# Side-chain variants of a minibinder against a putative carbohydrate binding module

The target is the glycosyl hydrolase family 98 putative carbohydrate binding module from Actinomycetes, with the sequence: MKYDVTGDHTKPEMRLGESSWVWQRWGVSIAGQRYTHGVTVHGESSVTIDLNRSCSAYDALVGVDDLTLGLGQVSFSVYADGARLWQSPLVKGGEPAIPVHVNLTGRKTVRLAVEPHTRFDAVAPADWAESKFQCQ

The starting design is a minibinder of 68 residues: MKLKSRLELDPEQVKHNGKYYDYRLTFYFDENDNPVKFKVKRRESGGKDWKDVFEYDKENGKLKELEQ

A model of the two together, with the target as the first chain:
């Protein structure tokens, strides 16, 4: 799965999720819980995925990665076709992952966005753990 | 604190007020492979001089932010 993870960046998803053996060995870790699947992005990121109306749901566990050592404050949002379907509260490093479930039936696109609170947060690792689309 | 290893990520380019910067994150690990420190460096894209922007050390507990 490929992402454009920031509006002003070159797309880095190969570097964060799949480009480093050390990165992959550490996986995704939120509040001490390790996950074997998911995507780590910067705390200022956005990706839009063309669903072609073929998906019915998106599920994930979202949080700030433990690599931040308890720092980092971001919010996660899921948009479909320009409408916001779901948004987390402000999530801080060290807080447990928050489950997200959104209905995507009939949707053309979905946008997964992470928004920073402070300047550091824009580069802080943030996770969409156990990220899964239900599609035909 | 005794540092055993580090992970330095490839730089990522960020656009900032019409200019492009490269950010580089480095994470440091102790003898038990626990993350204990990180650094963030920045340079103007195409430049050669990295400047420290953020530094955090678990033992000190304070995020240092350096002015650019």
């Amino acid at each position: 799965m490929k992402y454009d993870v920031t509006g002003d960046h070159t797309k880095p998803e190969m570097r964060l999720g799949e480009s480093s053996w050390v990165w992959q060995r550490w996986g995704v870790s939120i509040a001490g819980q390790r996950y074997t699947h998911g995507v780590t992005v910067h705390g200022e990121s956005s990706v839009t995925i063309d669903l072609n109306r073929s998906c019915s749901a998106y599920d994930a566990l979202v949080g700030v990665d433990d690599l931040t050592l308890g720092l980092g404050q971001v919010s996660f949002s899921v948009y479909a076709d320009g409408a916001r379907l779901w948004q987390s509260p402000l999530v801080k490093g060290g807080e447990p992952a928050i489950p997200v479930h959104v209905n995507l039936t009939g949707r053309k696109t979905v946008r997964l966005a992470v928004e920073p609170h402070t300047r550091f947060d824009a580069v802080a690792p943030a996770d969409w753990a156990e990220s899964k689309f239900q599609c035909q | 604190m005794k540092l055993k290893s580090r992970l330095e990520l490839d730089p990522e380019q960020v656009k900032h007020n019409g200019k492009y910067y490269d950010y580089r994150l480095t994470f440091y690990f102790d003898e038990n492979d626990n993350p204990v420190k990180f650094k963030v460096k920045r340079r103007e894209s195409g430049g050669k001089d990295w400047k420290d922007v953020f530094e955090y050390d678990k033992e000190n507990g304070k995020l240092k932010e350096l002015e650019q």

The site on the target is largely hydrophobic. Helical segments supply L67, T68, F120 and V123, a strand supplies P125, and loops add V22, W23, L69 and L71. Its more polar residues include H42, E44 and R119. The starting binder meets this surface with side chains from five strands and several loops.

All structures and binding outcomes described here are computed, and none has been measured. Each variant is made from the best design so far, called the current lead, and is compared with it.

## 1. L7M

L7, on the binder's first strand, rests against target V22 and W23. What L7M produces is unaltered predicted binding, so the starting design remains the current lead. The binder shifts, and the methionine finds no lasting partner, which suggests that the leucine's contacts contribute little here.

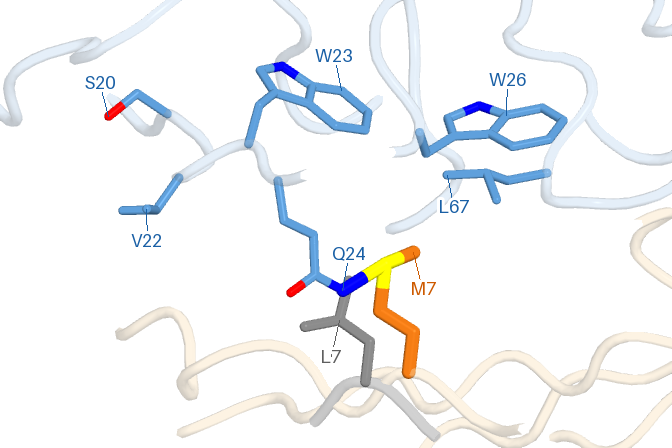
L7M, with the old side chain in gray, the new one in orange, and target residues including V22, W23 and W26 in blue. Throughout, dashed lines are the polar contacts of just the one model drawn; the text follows the consensus of the predictions, so the two can differ.

## 2. F38L

F38, on the binder's fourth strand, touches target T68, L69, L71 and F120. In the F38L variant, modelled binding is about as strong as in the current lead, and the mutation is not kept. Leucine reaches only target L69, and in the shifted pose binder L7 loses target V22. A smaller hydrophobic residue appears to suffice despite its narrower reach.

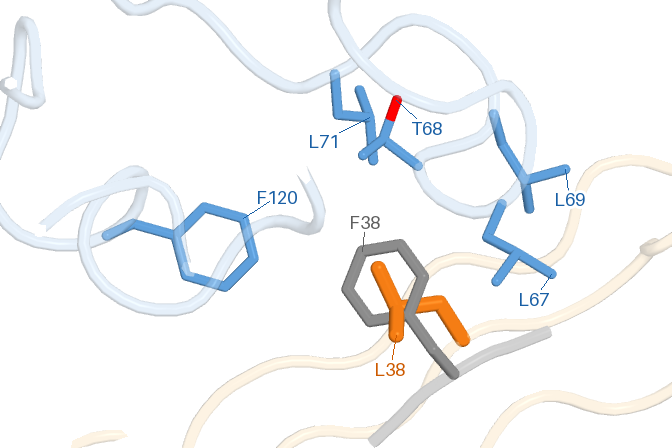
F38L beside target L67, T68, L69, L71 and F120.

## 3. F54A

On the binder's fifth strand, F54 lies against target R119 and F120. The prediction for F54A is that binding goes down, so phenylalanine stays. The variant cannot be placed reliably on the target. Removing the ring probably takes away a broad surface that covers these two target side chains.

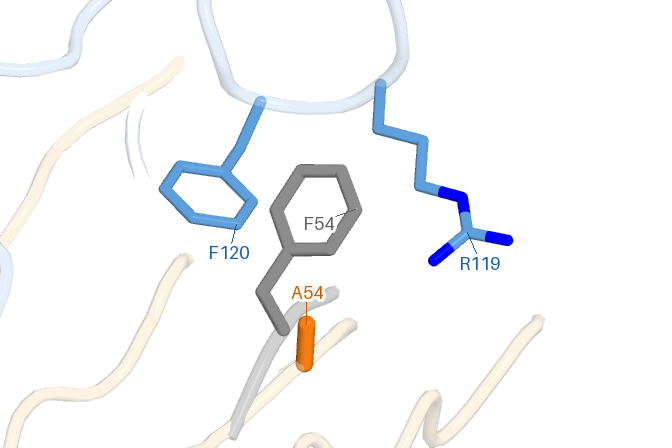
F54A with target R119 and F120.

## 4. F27Y

F27, on the binder's third strand, contacts target L67 and P125. For F27Y, expected binding to the target is lower, and the current lead stands. No dependable arrangement of the complex emerges. One plausible cost is that the added hydroxyl would sit among nonpolar side chains, shielded from water.

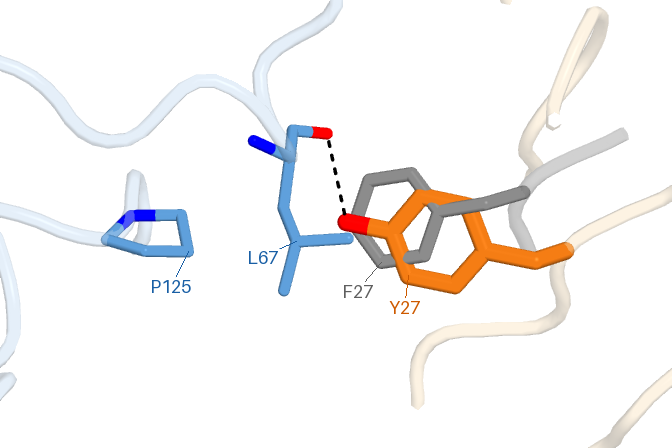
F27Y with target L67 and P125.

## 5. F54Y

This mutation adds a hydroxyl to binder F54, the ring that meets target R119 and F120. Against the target, the F54Y variant is predicted to perform on par with the current lead, and it is not adopted. The pose moves, tyrosine only grazes both residues, and binder E65 loses its salt bridge to target R119. The contrast with alanine suggests that a large ring is useful here, although the thinner contacts do not explain why the outcome holds.

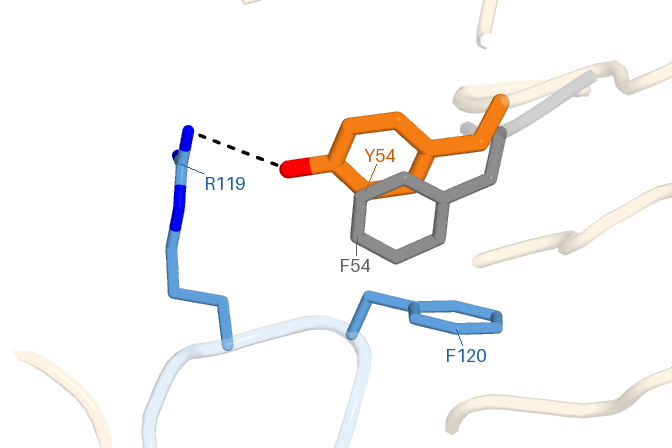
F54Y next to target R119 and F120.

## 6. Y20W

Y20, on the binder's third strand, has no consistent contact with the target. Y20W produces essentially unchanged computed binding and is set aside. Tryptophan makes no regular contact either, so the position probably lies outside the working interface.

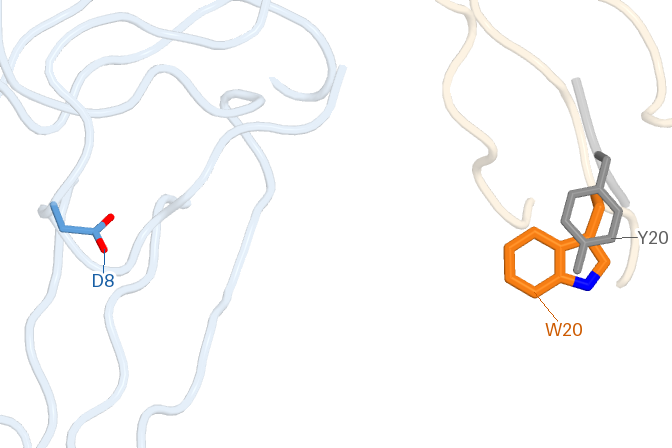
Y20W with target D8.

## 7. V14Y

V14, on the binder's second strand, also lacks a steady partner. In the V14Y variant, the predicted hold on the target is about as strong as in the current lead, so valine stays. Tyrosine lies against target E44, A122 and V123 and forms a hydrogen bond to the A122 backbone. The binder also moves, separating its L7 from target V22, and the gains and losses may cancel.

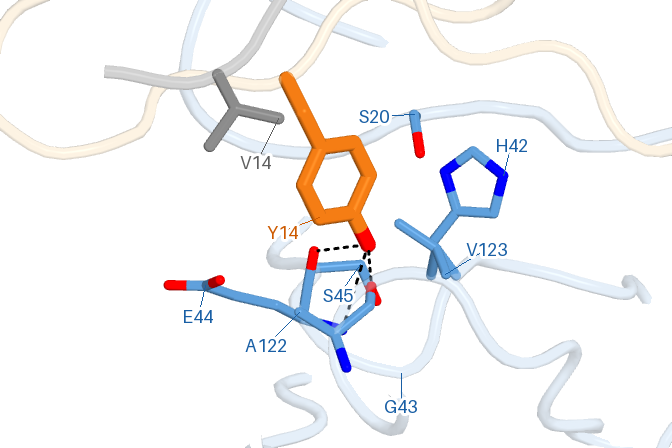
V14Y among target residues including H42, E44, A122 and V123.

## 8. E65I

E65, in a binder loop, forms a salt bridge with target R119. The computed call for E65I is that binding is down, and the mutation is discarded. The variant's position on the target is uncertain. Isoleucine cannot pair with arginine, so lost charge attraction is a likely cause, especially with the binder's own positive R42 close to target R119.

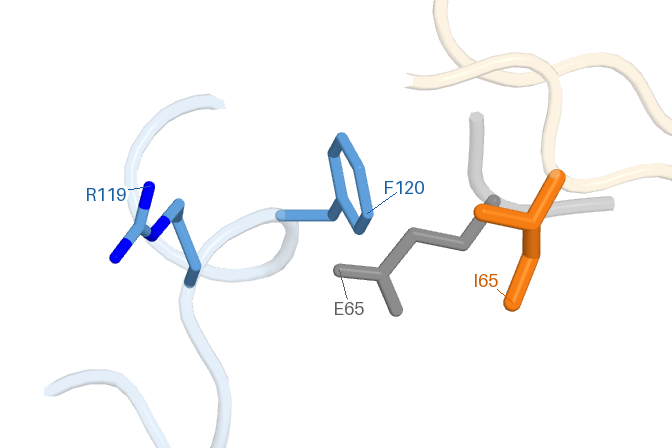
E65I with target R119 and F120.

## 9. H16E

H16, on the binder's second strand, makes no sustained contact with the target. For H16E, predicted binding is higher, and this variant becomes the current lead. The glutamate forms a salt bridge with target R119. A further negative charge near this arginine plausibly complements it and offsets repulsion from binder R42.

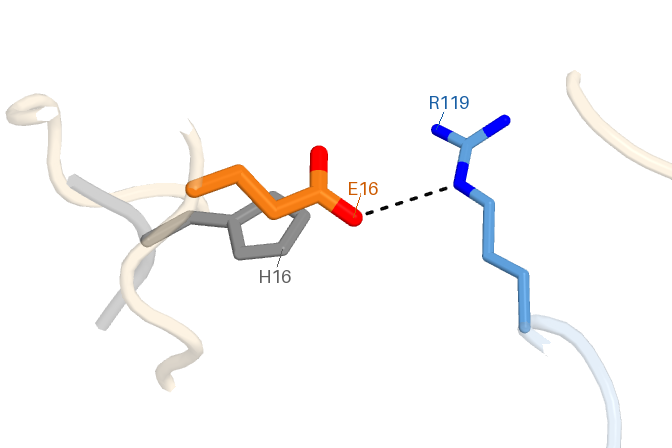
H16E with target R119.

## 10. F29Q

In the current lead, F29 on the binder's third strand touches target V22 and L67. The F29Q variant performs worse than the current lead in the prediction and is dropped. Its placement is too uncertain for contacts to be assigned. A polar amide is presumably a poor substitute for a ring against these aliphatic side chains.

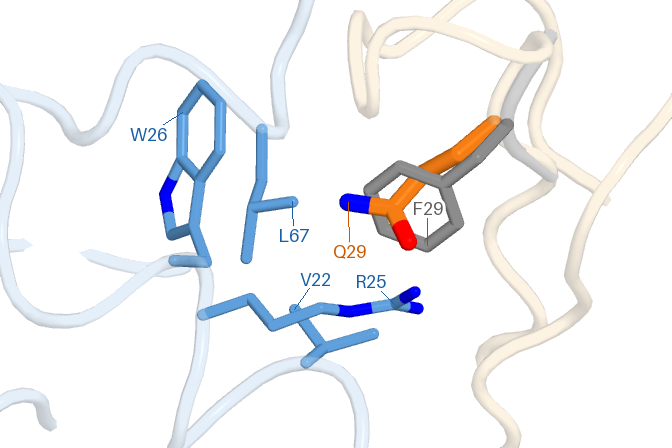
F29Q, with the variant laid onto the earlier design's pose, near target V22, R25, W26 and L67.

## 11. F27W

Binder F27, still seated against target L67 and P125, is here enlarged to tryptophan. What F27W produces is weaker modelled binding, so phenylalanine is retained. Tryptophan keeps both contacts and adds a hydrogen bond to the backbone of target L67, but binder F38 loses target T68. Together with F27Y, this suggests a space fitted to phenylalanine, with little tolerance for extra bulk or polarity.

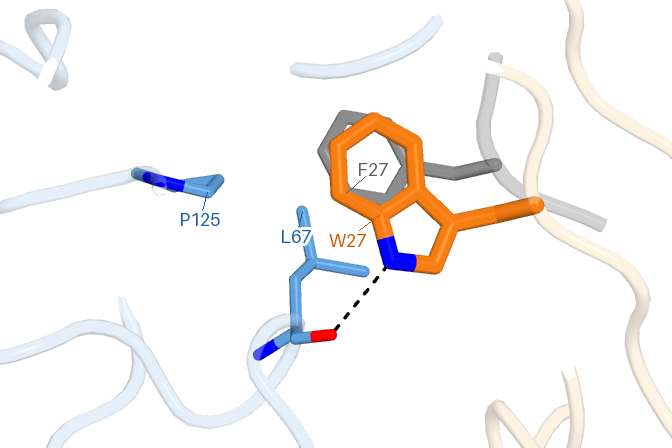
F27W beside target L67 and P125.

## 12. E12F

E12, on the binder's second strand, leans on target H42 and forms a hydrogen bond with it. In the E12F variant, predicted binding is stronger than in the current lead, and the mutation is carried forward with H16E. Phenylalanine gives up the hydrogen bond but stays against target H42 and also reaches V123. Extending the hydrophobic interface seems to be worth more than a polar interaction that competes with water.

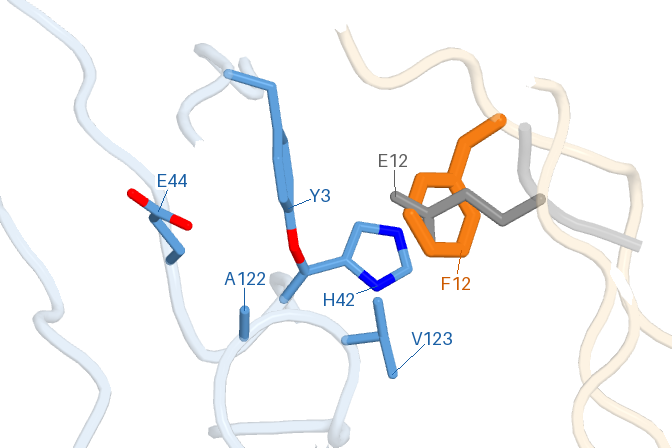
E12F among target residues including H42, E44 and V123.

## 13. L63R

L63, in a binder loop, nestles against target L71 and F120. The prediction for L63R is that binding falls sharply, and the current lead is unchanged. Arginine makes no stable contact, and the pose shifts. Binder F54 trades target R119 for L71, binder L25 leaves target P125, and binder E65 loses its salt bridge to target R119. The leucine may therefore be an anchor that positions other parts of the interface.

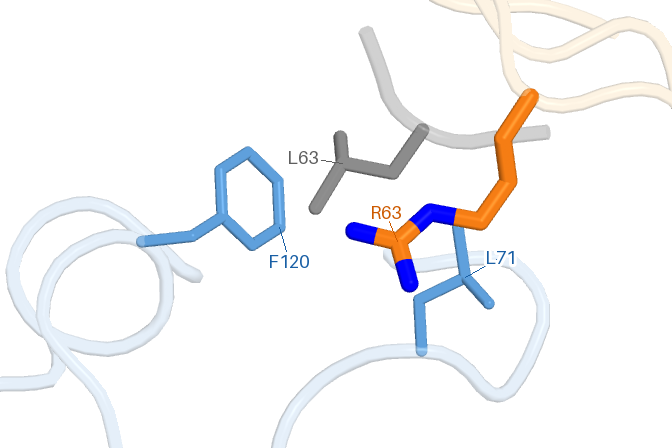
L63R with target L71 and F120.

## 14. L63V

The same binder leucine, which contacts target L71 and F120, now becomes a shorter hydrophobic residue. For L63V, computed binding is far lower, and leucine again stays. Valine has no lasting contact, and the binder moves with the same gains and losses as in L63R. Since charged and nonpolar replacements behave alike, the likely cause is the loss of leucine's reach and fit.

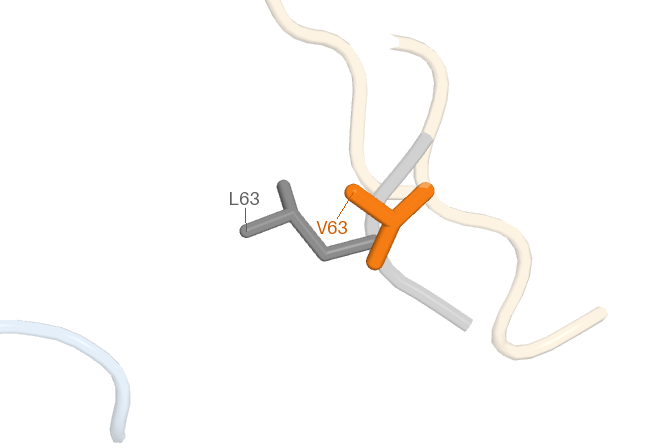
L63V, with the old binder laid onto the new pose and no target residue near enough to be drawn.

## 15. E16D

In the current lead, binder E16 only brushes target R119. The E16D variant is expected to perform on par with that lead, so glutamate is kept. The shorter aspartate has no steady partner, and a shift in pose brings binder L7 onto target V22. Negative charge in this region may matter more than a fixed salt bridge.

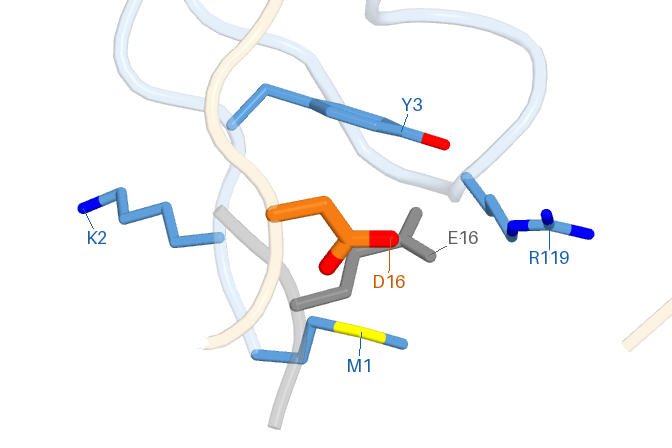
E16D with target M1, K2, Y3 and R119.

## 16. L7M

With H16E+E12F in place, binder L7 makes only marginal contact with target R15. What L7M produces in this background is tighter predicted binding, and the mutation joins the current lead. Methionine now settles against target V22, R25, W26 and L67. The same mutation is neutral in the starting design, so the intervening changes may position the binder where a flexible, unbranched side chain can reach this patch.

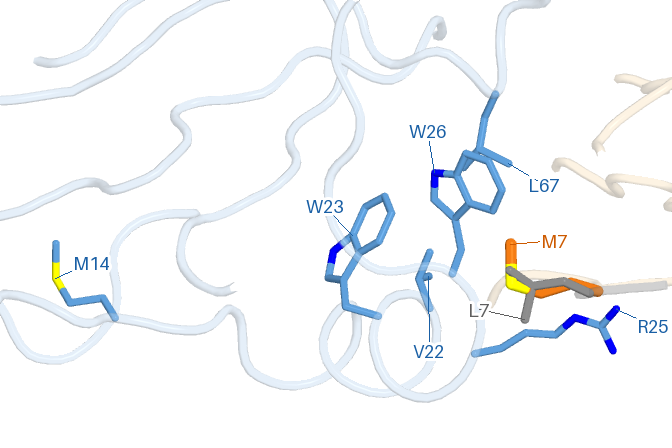
L7M among target residues including V22, R25, W26 and L67.

## 17. V14R

Binder V14 still has no regular contact with the target. In the V14R variant, modelled binding is stronger than in the current lead, which it replaces. Arginine forms a salt bridge with target E44. Tyrosine reaches the same residue in an earlier background without benefit, which points to charge pairing as the source of the gain.

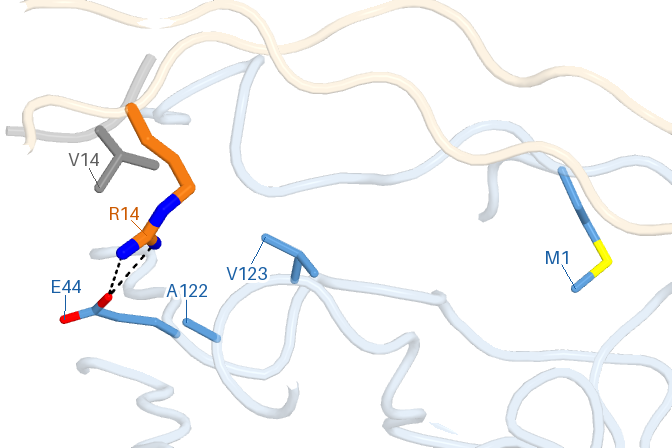
V14R with target M1, E44, A122 and V123.

## 18. V53R

V53, on the binder's fifth strand, lightly touches target R119. The computed call for V53R is that binding is flat, and the mutation is not retained. The new arginine puts a like charge beside target R119, which loses its hydrogen bond with binder Y23 but is also no longer close to binder R42. One repulsion may simply replace another.

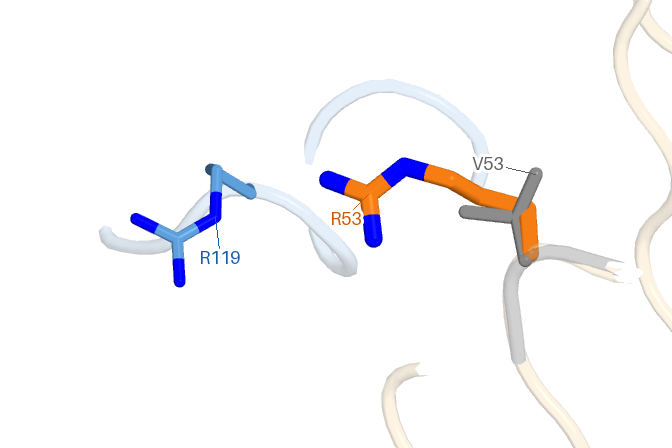
V53R with target R119.

## The final design and what the target favors

The best design overall carries L7M+E12F+V14R+H16E. It is predicted to bind far better than the starting design, and its interface is modelled with confidence.

Its sequence is: MKLKSRMELDPFQRKENGKYYDYRLTFYFDENDNPVKFKVKRRESGGKDWKDVFEYDKENGKLKELEQ

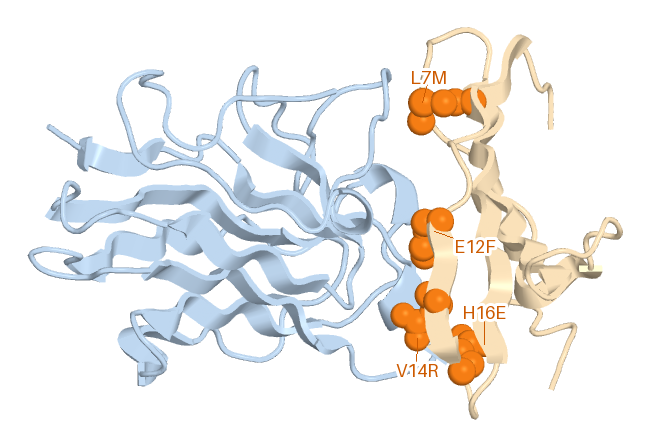
The whole final complex, with the target in pale blue, the binder in pale orange, and the side chains that differ from the start as orange spheres.

The predictions favor a closely fitted hydrophobic center. Binder L63, against target L71 and F120, is the most sensitive position tested, accepting neither valine nor arginine. Phenylalanine is preferred at binder position 27, over target L67 and P125, and at position 29, which ends up against target W26 and L67. Binder position 54 takes phenylalanine or tyrosine beside target R119 and F120, while position 38 tolerates leucine. Binder Y23, L25, V40 and Y56 also cover the hydrophobic surface, but their preferences are untested.

Around this center, the predictions favor further nonpolar contact and complementary charge. Binder F12 covers target H42 and V123, and binder M7, whose benefit depends on the background, finally lies against target Q24, R25, W26 and L67. Arginine at binder position 14 suits target E44. Acidic residues at binder positions 65 and 16 suit target R119, although only E65 keeps a steady salt bridge in the final complex.

The changes to avoid, on these predictions, are shortening or charging binder L63, enlarging F27, making F29 polar, removing the ring of F54, and replacing the charge of E65 with a hydrophobic side chain.